The target is a putative ribonuclease H from Rosa. The site is a helix near its C-terminus and the loop leading into it, where exposed hydrophobic side chains sit among histidines and basic residues.

Target sequence: MVIKWHPPPEGKIKINFDGSVSSSKAACGFICRDTNGNLTTAVSKKIGTNTVPTAEVIALRDSLWMAAQKGYKNVQVEGDSKLVIDAVNGKISPPWRLAQIINDIRKIICNFDSISFSHIYREANFAADACANLGHNYAMEKVWEKHLHPNISRAMLFDRLGSGCTRGTSL

Starting binder, a 68-residue helical miniprotein: QEDDLSEEELEEDKKFFARMAYQVAREYKKNGKKSKAKAERILKFVDQYDEDYLQAFKKILKKALKEQ

Predicted structure:
């Protein structure tokens, strides 16, 4: 099985999100790409002292808030946190520490004409991972549109090469 | 930590992207026209950005595509 990132269908924006924790300090990142795999926007920022699951759910909430402000109406959302994705989709009750943020997310969802949430493997989420890790490097929120940090470019090029990562198979 | 890349990090990035461009060029030469569209799409993406660390990448891939 080959794991790789796939661009969204025509007319939709794909959002990948991730959280990052280093020495209890958390950051989040998210990236929006169109059907051609081109960047529309990406964000990296610190979010204070937080756990990994909390960082991931904050990344999701903030990505949707930004997408709503940008006027994106048809959105596919992906993350590598099964816990966060299942909680948003209603497959599980959110852990109590995440419940308030999940409720915020559900209110933001109303701004979209279509939205879906899918769990993906980490190997399809390298661009969001790069954005999240970079959040530790900046005092203020960093918005990537015209300029790209090399780590984001590496991940985006990896996705465009389409080779993916082999998981449990010898292809 | 709030500053951008050090001079050493920038040089390592330039080298990394140059190696990646050579890999794309080798796949294009090996597979011929089957991989031409992919190489062109990669160049189109990279051409959108005027980053110092991408300049060698652009040059290498443009040269490979001209040597059809």
């Amino acid at each position: 099985m080959v794991i790789k990132w796939h661009p969204p269908p025509e007319g939709k924006i794909k959002i990948n999100f991730d959280g990052s924790v280093s020495s209890s300090k958390a950051a989040c990142g998210f990236i929006c790409r169109d059907t051609n795999g081109n960047l529309t926007t990406a964000v990296s920022k610190k979010i204070g002292t937080n756990t990994v699951p909390t960082a991931e759910v904050i990344a999701l909430r903030d990505s949707l808030w930004m997408a709503a402000q940008k006027g994106y109406k048809n959105v596919q959302v992906e993350g590598d946190s099964k816990l966060v994705i299942d909680a948003v989709n209603g497959k599980i009750s959110p852990p109590w520490r995440l419940a308030q943020i999940i409720n915020d997310i559900r209110k933001i969802i109303c701004n979209f004409d279509s939205i879906s949430f899918s769990h993906i493997y980490r190997e399809a989420n390298f661009a969001a991972d790069a954005c999240a890790n970079l959040g530790h490097n900046y005092a203020m929120e960093k918005v990537w549109e015209k300029h790209l940090h090399p780590n984001i470019s590496r991940a985006m090029l990896f996705d465009r090469l389409g080779s993916g990562c082999t998981r449990g198979t010898s292809l | 930590q709030e500053d951008d890349l050090s001079e050493e990090e920038l040089e390592e990035d330039k080298k990394f992207f140059a190696r990646m461009a050579y890999q794309v060029a080798r796949e294009y030469k090996k597979n011929g026209k089957k991989s031409k569209a992919k190489a062109e799409r990669i160049l189109k993406f990279v051409d959108q950005y005027d980053e110092d660390y991408l300049q060698a990448f652009k040059k290498i891939l443009k040269k490979a595509l001209k040597e059809q």

All structures and outcomes here are predictions, with no measured affinities behind them.

At the start, binder F17, M20, I42, F45, V46 and F57 gather around the target helix, chiefly at L157. Binder Y49, E51 and Y53 meet the target loop from K146 to P150. Each round makes replacements in the best design so far, the incumbent.

## Round 1: E51->K

Binder E51, in the loop before helix 3, rests against target H147 and hydrogen-bonds to it and to the L148 backbone. With lysine, the design scores far below the incumbent, and no reliable bound arrangement emerges. Lysine reverses the charge and its side chain cannot accept hydrogen bonds, which probably undoes this attachment.

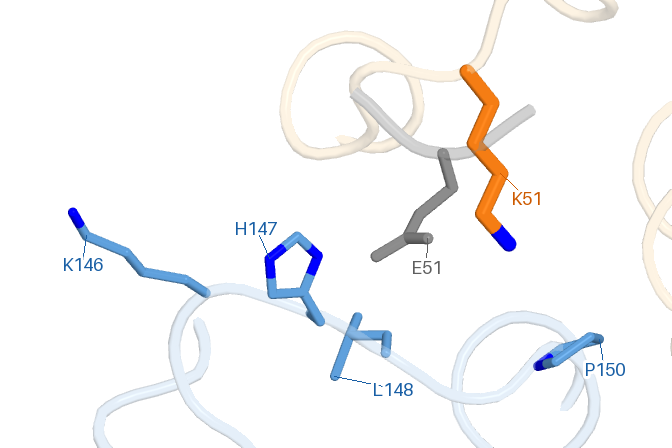
E51->K laid onto the earlier pose, with the old side chain gray, the new one orange and target K146, H147, L148 and P150 blue. Throughout, dashed lines are the polar contacts of just the one model drawn; the text follows the consensus of the predictions, so the two can differ.

## Round 2: F45->L

F45, on binder helix 2, lies against target M156, L157 and R160. Predicted binding is greatly reduced by leucine. The variant cannot be placed with confidence, but a reasonable inference is that leucine, though hydrophobic, is too small to cover this patch.

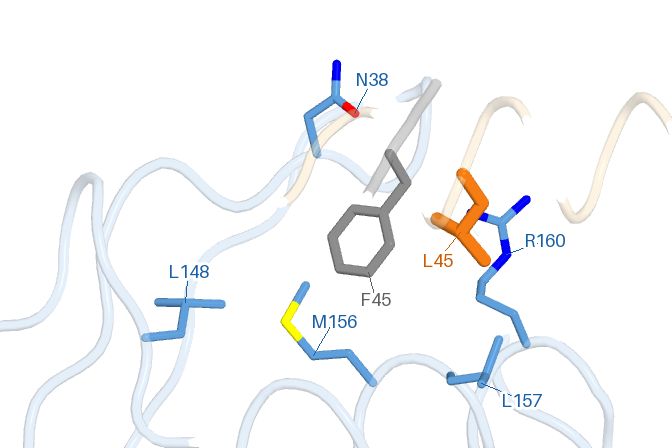
F45->L beside target M156, L157 and R160.

## Round 3: Q48->I

Binder Q48, on helix 2, hydrogen-bonds to target N38. The isoleucine variant is far inferior by the score. It touches N38 without the hydrogen bond, binder Y49 loses target K146, and binder D3 gains a salt bridge to target K142. A beta-branched residue may disturb the helix end and adjoining loop, though the contacts do not establish the cause.

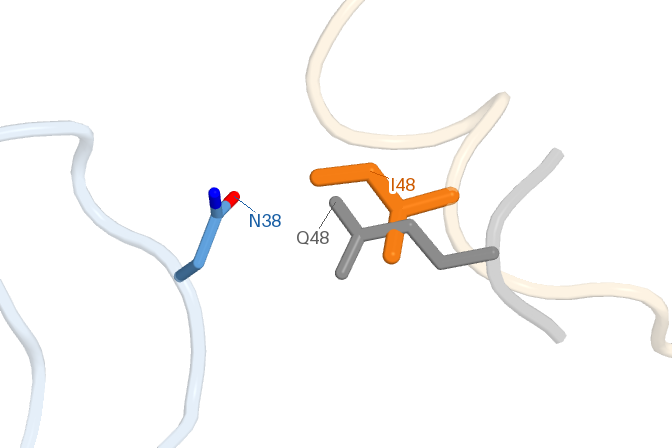
Q48->I beside target N38.

## Round 4: E2->D/F45->W

E2, in the binder's N-terminal tail, only grazes target N137, Y138 and A139, while F45 covers target M156, L157 and R160. The pair scores above the incumbent and is carried forward.

D2 makes no lasting contact. W45 keeps the phenylalanine's partners and adds target S153, while binder F17 loses target P150. The larger ring is the likelier contributor, consistent with the leucine result, but the two replacements are not tested separately.

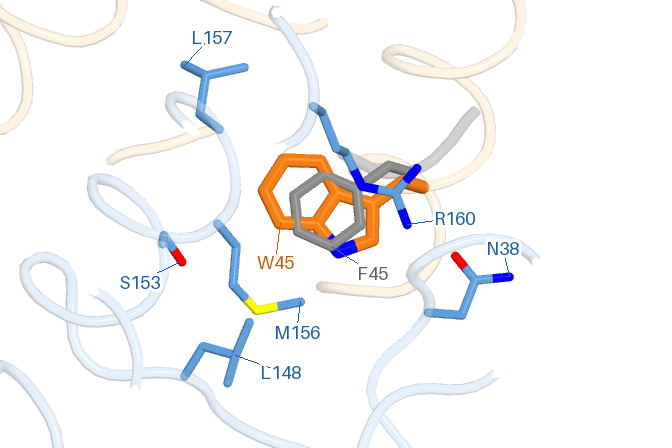
F45->W with target S153, M156, L157 and R160.

## Round 5: I42->N/Y53->S

Binder I42, on helix 2, now only brushes target L157, R160 and L161. Y53, on helix 3, sits against target P150 and S153 and hydrogen-bonds to S153 and the L148 backbone. Predicted binding is sharply reduced, leaving no dependable model of the complex. Serine presumably cannot match tyrosine's reach or surface, although a polar residue at 42 could also destabilize the binder.

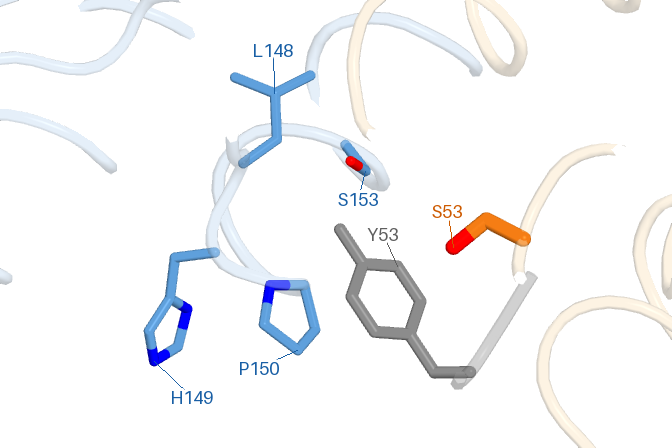
Y53->S laid onto the earlier pose, near target L148, P150 and S153.

## Round 6: D13->S

On binder helix 1, D13 touches target P150 and forms a salt bridge with R154. Serine is superior by the score and joins the incumbent. S13 keeps P150 and gives up the bridge, while binder L5 gains contact with target H149. An exposed salt bridge often contributes little because water competes for both partners, and a smaller residue may let its neighbours settle closer.

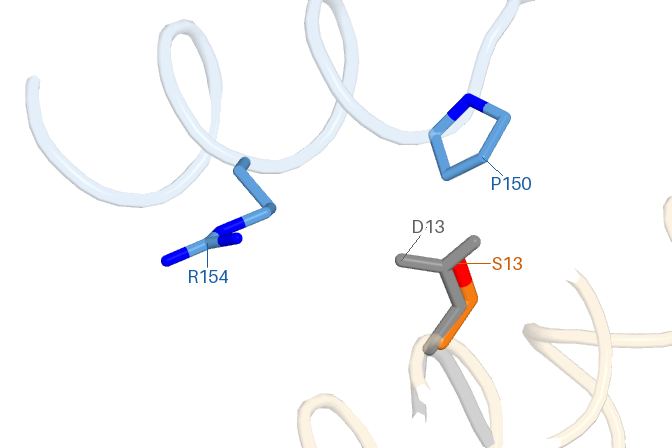
D13->S next to target P150 and R154.

## Round 7: D50->E

Binder loop residue D50 has no persistent target partner. With glutamate, predicted binding is essentially unchanged, so the incumbent stays. E50 also remains clear of the target. The hydrogen bond from binder Q48 to target N38 disappears at no evident cost, suggesting that its loss alone does not explain round 3.

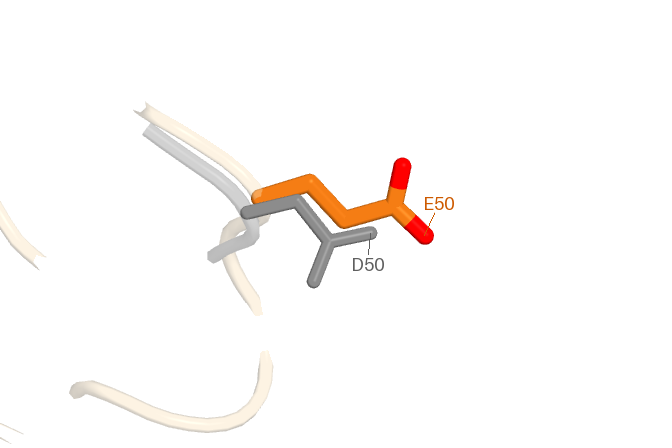
D50->E, with no target residue near enough to show.

## Round 8: Q1->V/S13->L

Q1, at the binder's tip, has no stable contact, and S13 touches target P150. This variant scores below the incumbent.

V1 stays free, while L13 reaches target P150 and R154. Binder D4 trades target Y138 for hydrogen bonds to N137 and H149, binder M20 gains target L161, and binder Q48 loses its bond to N38. These contacts offer no clear explanation. Leucine may be too bulky here, but its effect is not isolated.

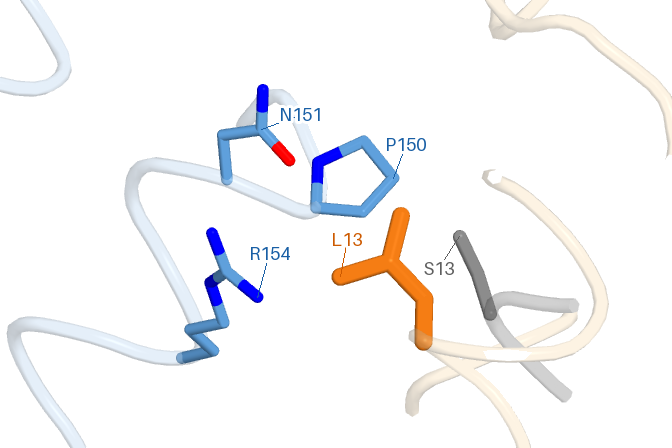
S13->L near target P150, N151 and R154.

## Round 9: E51->I/F57->H

Binder E51 bonds to target H147 and the L148 backbone, and F57, on helix 3, leans on target L157. The result is far inferior by the score.

I51 touches L148 but makes neither hydrogen bond, and H57 scarcely reaches L157. Binder I42 and W45 pick up target L161 and L148, respectively. Either replacement could be responsible, since one removes a polar anchor and the other puts a polar ring into a hydrophobic cluster.

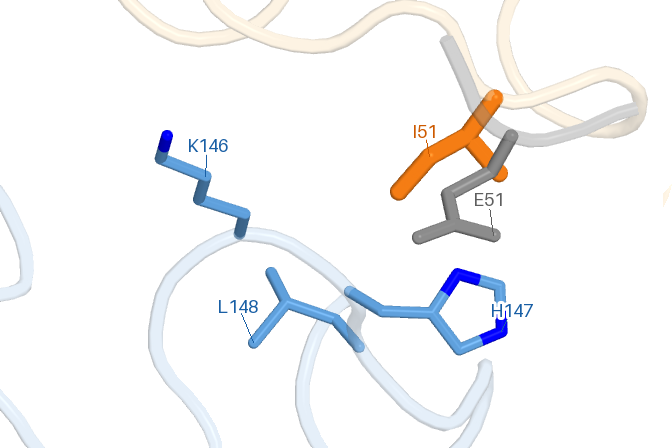
E51->I beside target K146, H147 and L148.

## Round 10: D4->N

D4, in the binder's tail, rests on target Y138. Asparagine scores about level with the incumbent and is not kept. N4 only skims target N137, so neither the charge nor the old contact appears to matter much.

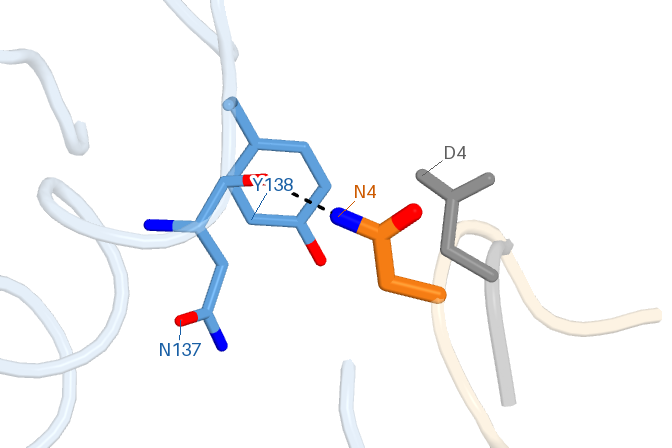
D4->N with target N137 and Y138.

## Round 11: M20->V/Y49->V

Binder M20, on helix 1, contacts target L157, while loop residue Y49 spans target K146 and L148. Together the valines leave predicted binding greatly reduced.

V20 retains L157, but V49 holds only L148. Binder D50 now engages target K146 and H147, while binder E51 loses its hydrogen bond to H147 and Q48 its bond to N38. Shortening residue 49 may rearrange the loop, and valine's low helix propensity could add a cost at 20.

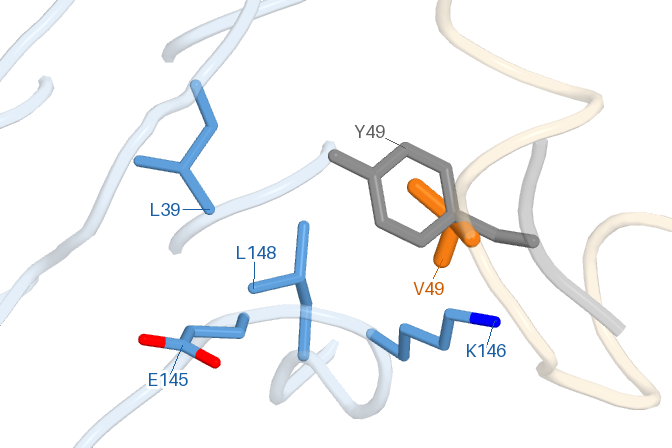
Y49->V near target K146 and L148.

## Round 12: D3->L/R41->S

Binder D3, in the tail, has no regular partner, and R41, on helix 2, lightly touches target R160. Predicted binding is improved, and both replacements enter the incumbent.

L3 lies against target W144 and makes a backbone hydrogen bond to Y138, while S41 hydrogen-bonds to target R160. Binder D2 adds a backbone hydrogen bond to target K142, and binder I42 settles onto target L157. Leucine plausibly fastens the tail to an aromatic surface, and serine may relieve repulsion between arginines. Their separate shares are unknown.

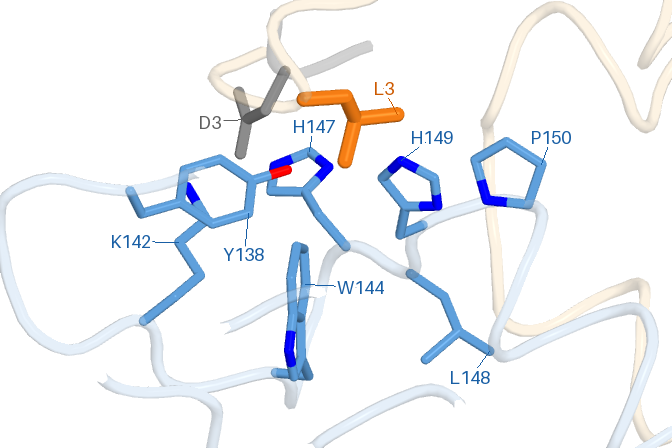
D3->L among target Y138, K142 and W144.

## Round 13: E40->Q/D50->E

Neither E40, on binder helix 2, nor loop residue D50 consistently touches the target. By the score the variant is about equal, and the incumbent stands. Q40 and E50 also stay off the interface, which probably explains why these mild changes are tolerated.

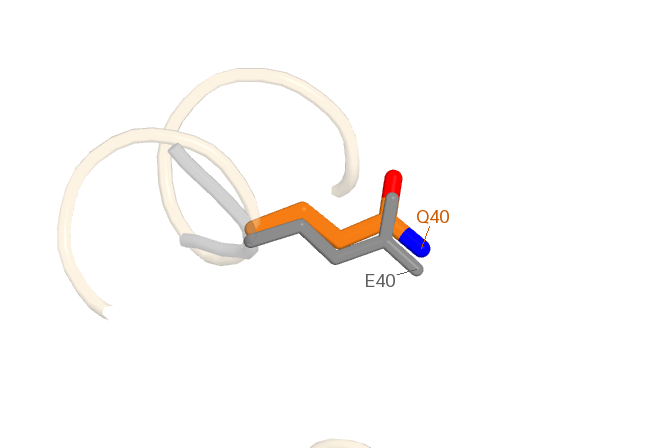
E40->Q, with no target residue within drawing range.

## Round 14: D50->E/E51->N

Binder D50 is free of the target, whereas E51 holds target H147 and the L148 backbone. The design scores below the incumbent.

N51 keeps the L148 bond but exchanges H147 for target S153, and E50 moves against target K146 and H147. The binder shifts, with its S13, F16 and M20 gaining target R154, L171 and L161, respectively, as D2 and L3 lose their hold. Since E50 was neutral earlier, N51 is the likelier cause.

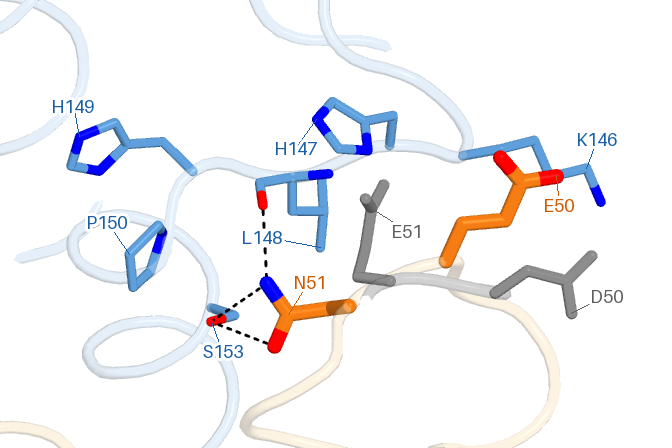
D50->E/E51->N with target K146, H147, L148 and S153.

## Round 15: E51->N/K59->A

Binder E51, the partner of target H147 and L148, changes alongside K59, a helix 3 residue without sustained target contact. Predicted binding is reduced.

A59 stays off the target, and N51 again bonds to target S153 and the L148 backbone. Binder S13, M20 and Q23 gain contacts, but the tail again releases target Y138, K142 and W144. The repetition suggests that a shorter, neutral amide cannot stand in for glutamate.

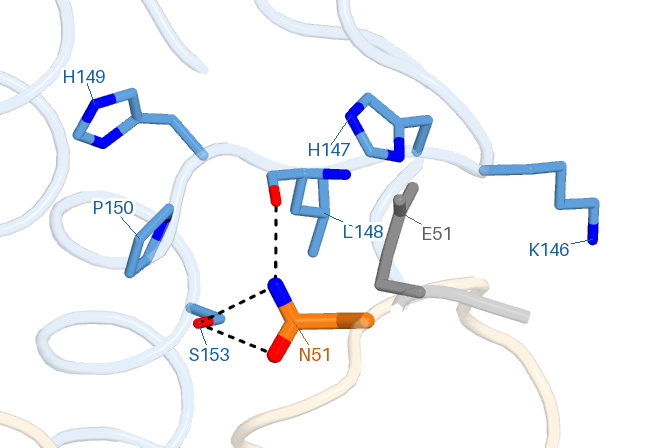
E51->N near target H147, L148 and S153.

## Round 16: K38->R/Y53->V

K38, on binder helix 2, touches target L161 and hydrogen-bonds to its backbone. Binder Y53 links target L148, P150 and S153. This pair scores far below the incumbent.

R38 keeps only the hydrogen bond, and V53 merely grazes P150. The binder repositions, gaining contacts with target L161 and G37 while its tail loosens. Both variants lacking Y53 fare very poorly, which implicates the tyrosine, although each carries a second replacement.

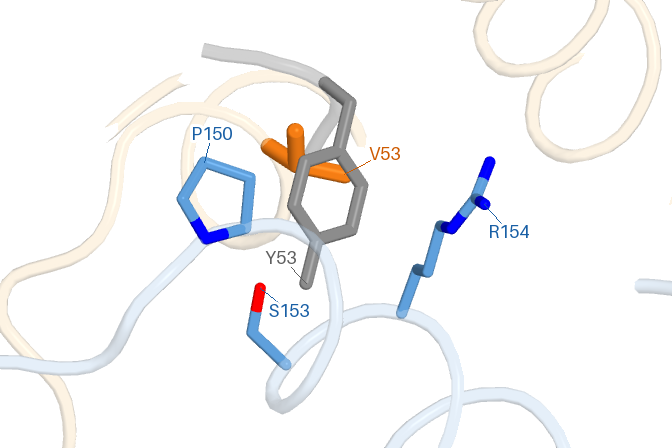
Y53->V with the old binder laid onto the new pose, beside target P150, S153 and R154.

## Round 17: Y49->L

Binder Y49 lies across target K146 and L148. Leucine is inferior by the score. L49 retains only L148, as valine did, suggesting that the long aromatic side chain is needed to reach the lysine as well.

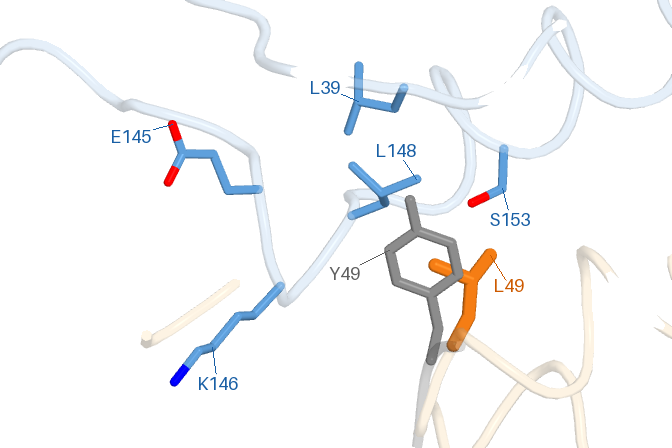
Y49->L beside target K146 and L148.

## The resulting design

The best design is the one from round 12, carrying E2->D/D3->L/D13->S/R41->S/F45->W. It scores far above the start, and its interface is predicted with confidence.

Final sequence: QDLDLSEEELEESKKFFARMAYQVAREYKKNGKKSKAKAESILKWVDQYDEDYLQAFKKILKKALKEQ

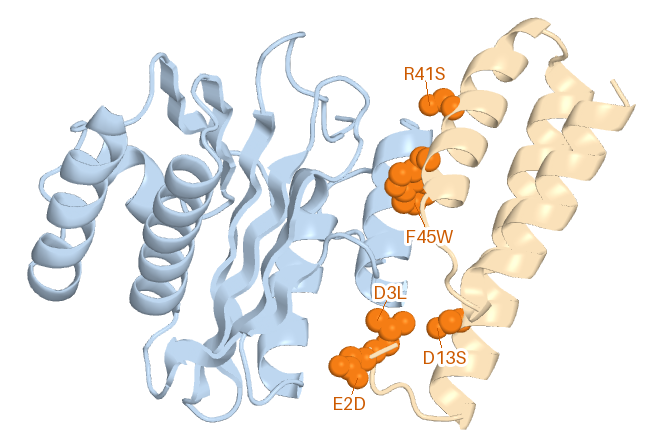
The final complex, with the target pale blue, the binder pale orange and side chains that differ from the start as orange spheres.

Against the target helix, the predictions favor a large aromatic at binder position 45, with F17, M20, I42 and F57 completing a hydrophobic cover over target L157. Along the target loop, they favor tyrosine at 49 for reach, glutamate at 51 for hydrogen bonds to H147 and L148, and tyrosine at 53 for both its ring and its hydroxyl.

At the edges, they favor serine at binder position 13 and, on the evidence of a joint change, serine at 41 beside target R160 with leucine at 3 against target W144. Binder positions 4, 40 and 50 tolerate conservative replacements. The predictions argue against shrinking the aromatics at 45, 49 and 53, putting isoleucine at 48, or trading E51 for a positive, hydrophobic or shorter neutral side chain.